Side-chain changes in a minibinder against the SecDF P1 head subdomain

The starting design was a helical minibinder of 64 residues, set against a SecDF P1 head subdomain domain-containing protein from Myxococcia. All structures and binding effects here are computed estimates that experiments would have to confirm.

Target: MSPRFRSFALRLVSTNPKAQRFSSWESGEIFPLSSRILLSGRHLREVRLLPDVRTGRPLIHLALRAGAKRRFALMTRRHKGRILAIVVGGKVVLAAPIYAQITSGILRIRLQKTQHIRRVYALITGR

Starting design: MTREEIYQEAEDLFFAFDGDPSKLSEEEKKEIFKQYLIYLMKKEGVKFSKKEIEEYFKKFLDTL

In silico complex, binder last:
């Protein structure tokens, strides 16, 4: 039985003024997000809390399952120029433009406060 | 954000979404980093000079 991950979604930032609004974990910034969930926790193969080799601060390493990796590569090619948001526990942990196709199947989450990165990790892993 | 904080965030974004730089040419890495830097400077309402962008770009190259 594969690990089950939860409370995680990838969505695009929407230009629709009626789109549901999500707040950021740290900045209070508000993002209108598309209702389409591009990837969810079921698409994750691995979630690890690791030290960032550049800074030593904790980050969350996310690895996609093989089928999801291929689909995500296609999505990021198709949606180049759009802003991709990572949502955990109903709040945005990261939002940034897609400037290149993502083929690695790896995403990394960084937050300024250690207590926030640990809480986000607990929500994804169900602990 | 300070200009240095904007630089750090651009680097973080480069490694967050394009997380396998071994599959990118040096020129592709440079262009993606530059796009993130410009995106963040616009978002923060900061006007940047061409000289400042070049300086940050050289700093980014030293981290690769």
């Amino acid at each position: 039985m594969s690990p089950r991950f939860r409370s995680f979604a990838l969505r695009l930032v929407s230009t629709n003024p009626k789109a549901q609004r999500f707040s950021s974990w740290e900045s209070g910034e508000i993002f209108p997000l598309s209702s389409r969930i591009l990837l969810s926790g079921r698409h994750l193969r691995e979630v690890r809390l690791l030290p960032d080799v550049r800074t030593g601060r904790p980050l969350i390493h996310l690895a996609l399952r093989a089928g999801a990796k291929r689909r995500f590569a296609l999505m990021t090619r198709r949606h180049k120029g759009r802003i991709l948001a990572i949502v955990v526990g109903g709040k945005v942990v990261l939002a940034a433009p897609i400037y290149a196709q993502i083929t690695s199947g790896i995403l990394r989450i960084r937050l300024q406060k250690t207590q926030h990165i640990r809480r986000v990790y607990a929500l994804i892993t169900g602990r | 954000m300070t200009r240095e904080e904007i630089y750090q965030e651009a680097e973080d974004l480069f490694f967050a979404f394009d997380g396998d730089p071994s599959k990118l040419s040096e020129e592709e890495k440079k262009e993606i980093f530059k796009q993130y830097l410009i995106y963040l400077m616009k978002k923060e309402g900061v006007k940047f000079s061409k000289k400042e962008i070049e300086e940050y770009f050289k700093k980014f190259l030293d981290t690769l």

The binder's first helix lay against the target's strands, with binder F17 among target L84, L94, A96, I102 and L107, and binder E11 and D12 forming salt bridges to target R54. On the second helix, binder Y36 and Y39 rested on target P97 and Y99, while binder K43 paired with target E29. Every substitution below was made in the binder, on the running best.

The first trial was I32L, which in silico should not alter affinity for the target. This second-helix side chain traded contact with target A100 for contact with target Y99. One hydrophobic contact apparently replaced another of similar value, and isoleucine stayed.

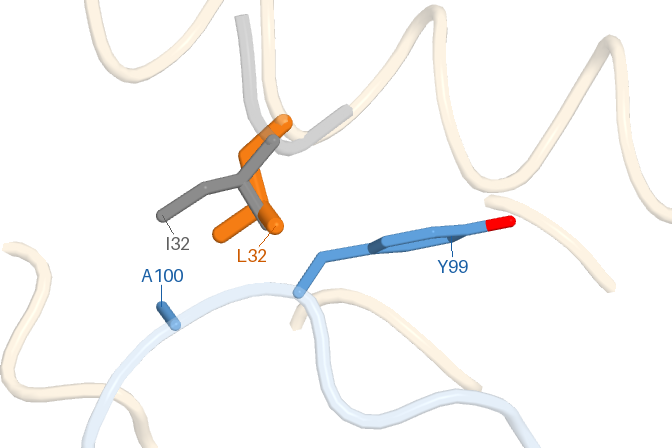
Binder I32L with target Y99 and A100; in the close-ups the old side chain is gray, the new one orange and the target's residues blue. Only one of the repeated predictions is pictured each time, with dashes for its possible hydrogen bonds; the text follows the consensus of the predictions, so the two can differ.

For D20Q, the predicted binding verdict was steady. The aspartate, in the loop after the first helix, had only grazed target S104, and glutamine found no lasting partner. Little seemed to depend on this charge, and the substitution was not kept.

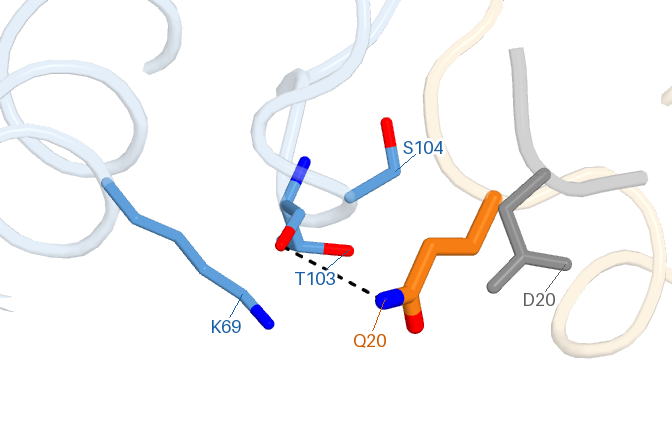
Binder D20Q with target K69, T103 and S104.

Given F17K and Y36F together, the variant was expected to fall far short of the running best in binding the target. It could not be placed reliably. Lysine brought charge to the hydrophobic patch around target L84 and L94, while phenylalanine removed the hydroxyl that could hydrogen-bond to the backbone of target P97. This trial could not separate their effects, and both were dropped.

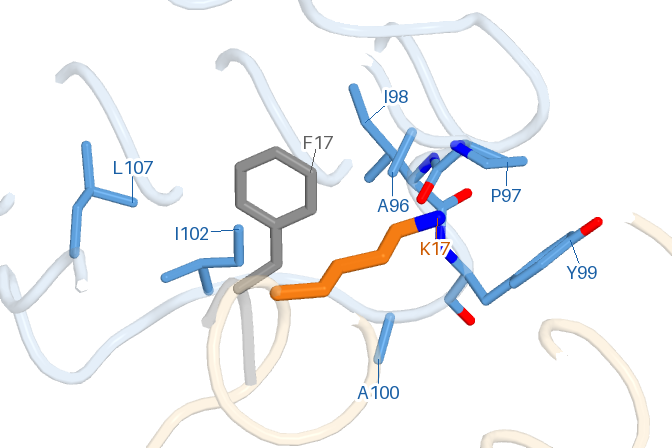
Binder F17K, with the variant laid onto the earlier design's pose, beside target A96, P97, Y99, I102 and L107.

The model suggested that A16E left affinity far lower than before. The first-helix alanine had sat close to target L94, I106, L107, R108 and R110, and the variant had no dependable pose. Despite the nearby arginines, stripping water from a carboxylate beside hydrophobic residues was probably too costly. Alanine stayed.

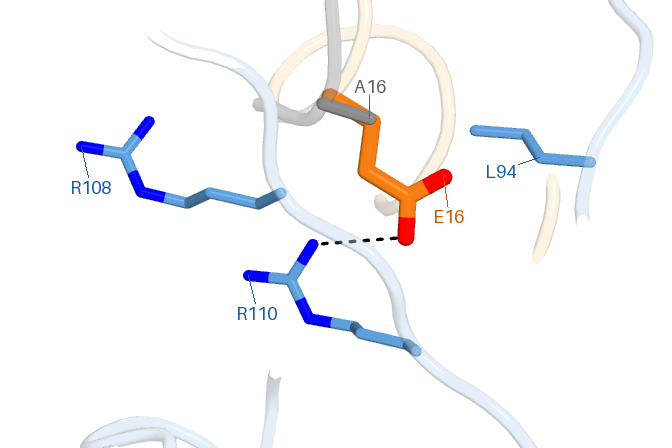
Binder A16E with target L94, R108 and R110.

In silico, F17K alone should lower affinity for the target. Again the binding arrangement was uncertain, so this substitution was harmful even with binder Y36 intact. A charged amine presumably could not replace a ring enclosed by nonpolar side chains, and it was discarded.

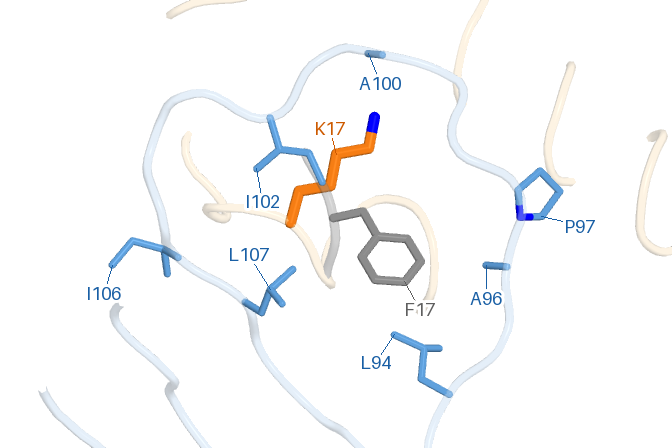
Binder F17K with target L94, A96, I102 and L107.

With A16W, the computed verdict on binding was no real change. Tryptophan reached target L84, I86, L94 and A96, and its backbone hydrogen-bonded to that of target R108. However, binder F17 lost target L94 and A96, so the rings seemed to compete for one surface. Its tolerance of such bulk suggested that glutamate's problem had been charge. Tryptophan was not adopted.

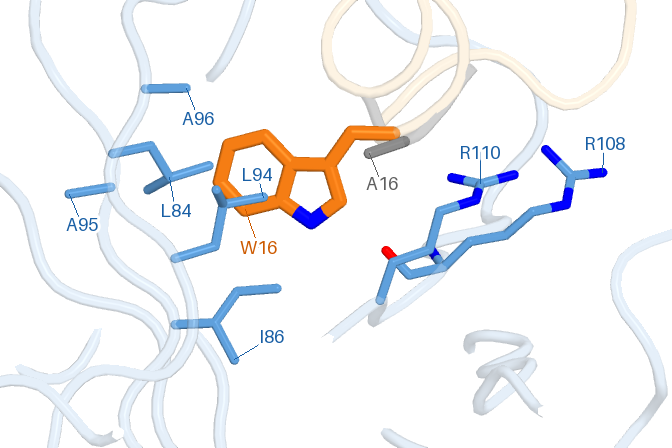
Binder A16W with target L84, I86, L94, A96 and R108.

Given Y39I, the variant was expected to bind far more weakly than the running best. Tyrosine had lain against target P97 and Y99, and with isoleucine no trustworthy pose emerged. Aromatic faces stack well on proline and on other rings, which a shorter, branched side chain probably could not imitate. Tyrosine was retained.

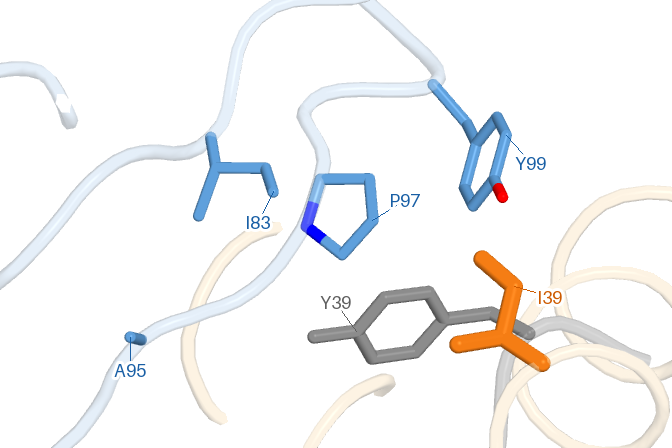
Binder Y39I with target I83, A95, P97 and Y99.

The model suggested that D12W left affinity higher than before. Aspartate had paired with target R54 and touched target R110. Tryptophan gave up that salt bridge but spread over target R108, I109 and R110, while binder E9 gained a salt bridge to target R110. An indole lying along arginine side chains may be worth more than an exposed ion pair. This became the running best.

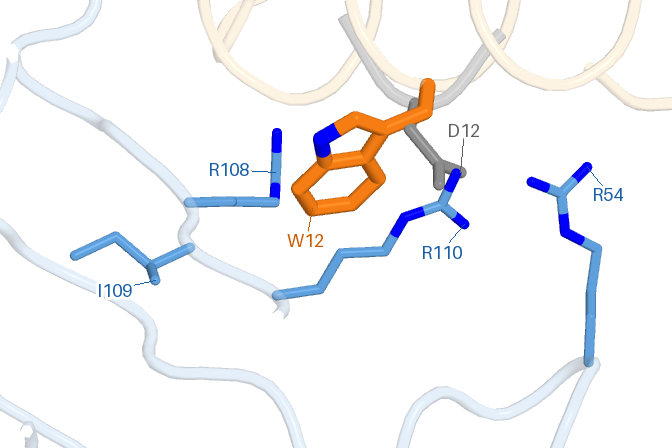
Binder D12W with target R54, R108, I109 and R110.

In silico, F17H should lower affinity sharply. Histidine hydrogen-bonded to the backbone of target A100 and touched target A100 and I102, but lost phenylalanine's contacts with target L84, L94, A96 and L107. Binder W12 also shifted toward target L111 and Q112. The smaller, polar ring apparently left the hydrophobic patch poorly covered, and it was rejected.

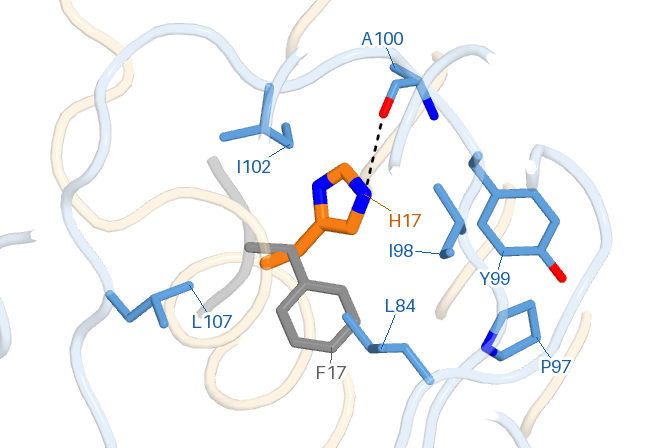
Binder F17H with target L84, A100, I102 and L107.

For F15Y, the binding prediction held steady. This first-helix residue kept its backbone hydrogen bond to target R108, and tyrosine added hydrogen bonding and packing with the same arginine. Those additions brought no evident benefit, perhaps because water competes for such partners. Phenylalanine stayed.

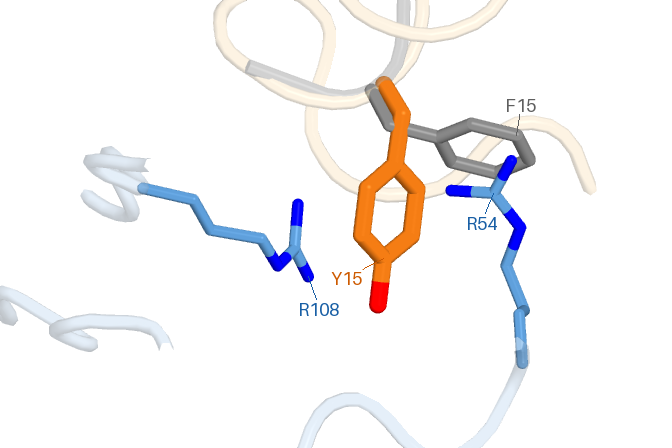
Binder F15Y with target R54 and R108.

Given Q35D, the variant was expected to fall short of the running best in binding. Both side chains touched target Y99 from the second helix, so the contacts did not explain the decline. Aspartate is charged and a poorer helix former, either of which might have mattered. It was set aside.

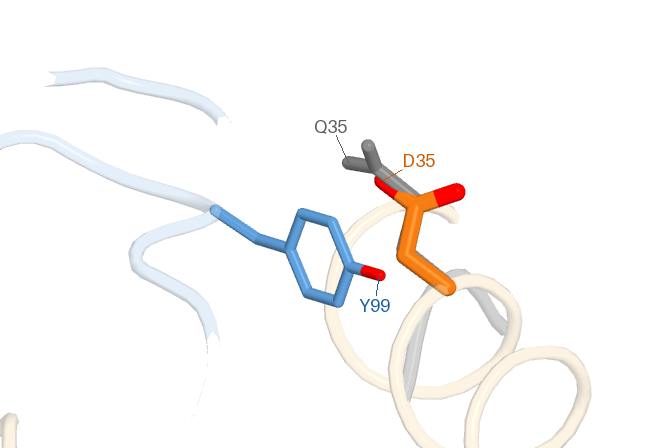
Binder Q35D with target Y99.

The model suggested that D18N raised affinity. In the loop, aspartate had brushed target R108, whereas asparagine brushed target S104 and I106. Binder W12 moved from target R108 and I109 to L111 and Q112, binder F15 gained a hydrogen bond between its backbone and that of target R108, and binder E9 lost its salt bridge. The same rearrangement had accompanied F17H, so it was not a sufficient explanation. A neutral residue may simply have suited this edge better, and D18N joined the running best.

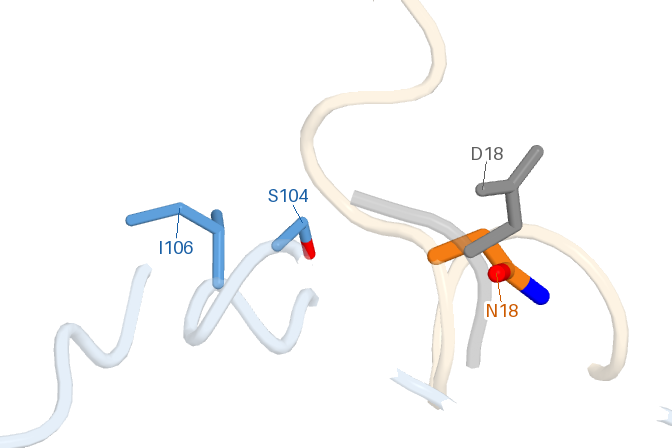
Binder D18N with target S104 and I106.

In silico, F17A should greatly lower affinity. Phenylalanine had by then been touching target L84, I86, L94, A96 and I102, of which alanine reached only I102, and binder F15 lost its backbone pairing with target R108. Being nonpolar was evidently insufficient without the bulk to fill the site. Phenylalanine was kept.

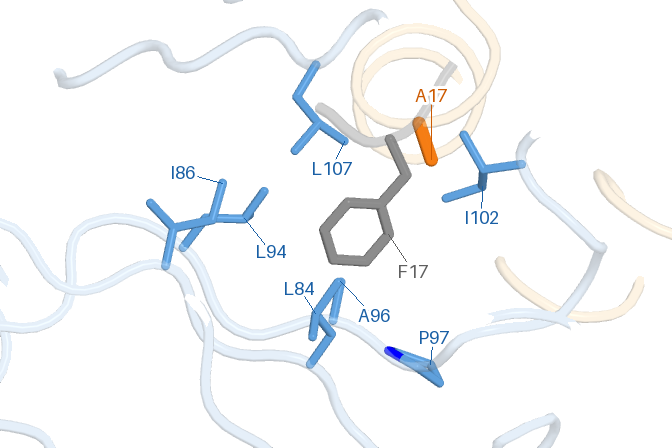
Binder F17A with target L84, I86, L94, A96 and I102.

When F17K was tried on this running best, the predicted verdict was much worse binding. No reliable placement was found. The gains made elsewhere apparently could not offset a charge in the hydrophobic patch, and lysine was again discarded.

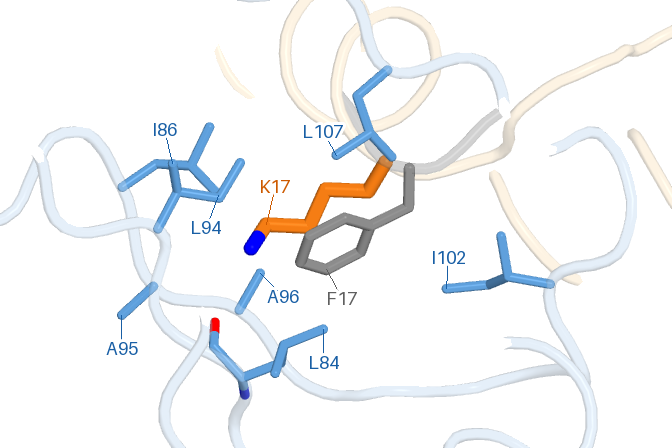
Binder F17K, with the variant laid onto the earlier design's pose, beside target L84, I86, L94, A96 and I102.

Given L13I, the variant was expected to surpass the running best in binding the target. Both isomers packed against target L94 and A96 from the first helix, so the contacts alone gave no reason. Isoleucine's branching may have fitted that surface more closely. It was carried forward.

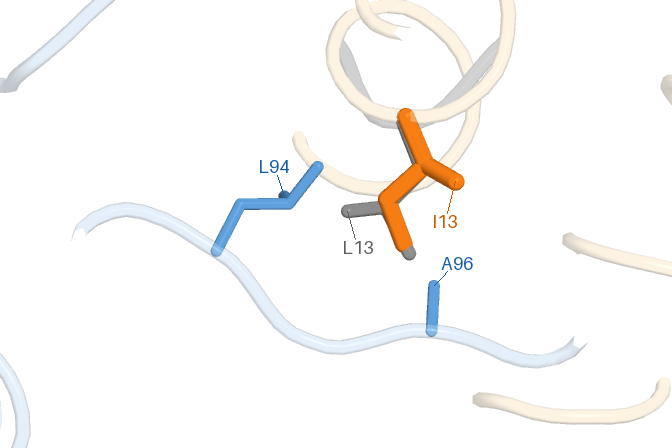
Binder L13I with target L94 and A96.

The model suggested that N18Q and I32L together left affinity higher than before. Where asparagine had only skimmed target S104 and I106, the longer glutamine hydrogen-bonded to the backbone of target Q101. Leucine touched target Y99 as well as A100. I32L alone had been neutral, which hinted at glutamine, but that was on an earlier design, so neither could be given the credit. Both were kept.

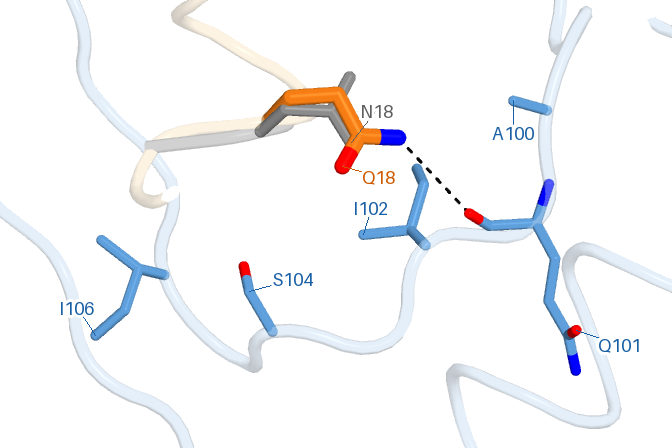
Binder N18Q with target A100, Q101, I102, S104 and I106.

That variant was the best overall. It carried D12W, L13I, D18Q and I32L, had a confidently modelled interface, and was predicted to bind far better than the start.

Final design: MTREEIYQEAEWIFFAFQGDPSKLSEEEKKELFKQYLIYLMKKEGVKFSKKEIEEYFKKFLDTL

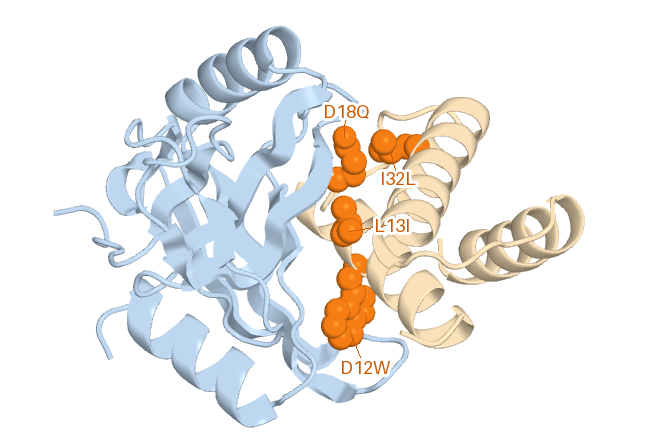
The whole final complex, with the target pale blue, the binder pale orange and the side chains that differ from the start as orange spheres.

The predictions favored a large nonpolar ring at binder position 17, against target L84, I86, L94, A96 and I102, and tyrosine at binder position 39, against target P97 and Y99. Around these they favored binder W12 along target R110 to Q112, binder I13 on target L94 and A96, and a neutral amide at binder position 18. The final model also retained binder Y36 on target P97 and paired the binder's backbone with target I106 and R108, though these features were not tested separately. Binder positions 15, 20 and 32 tolerated the changes tried. The choices to avoid were a charged, polar or small residue at binder position 17, an acid at 16 or 35, and isoleucine in place of the ring at 39.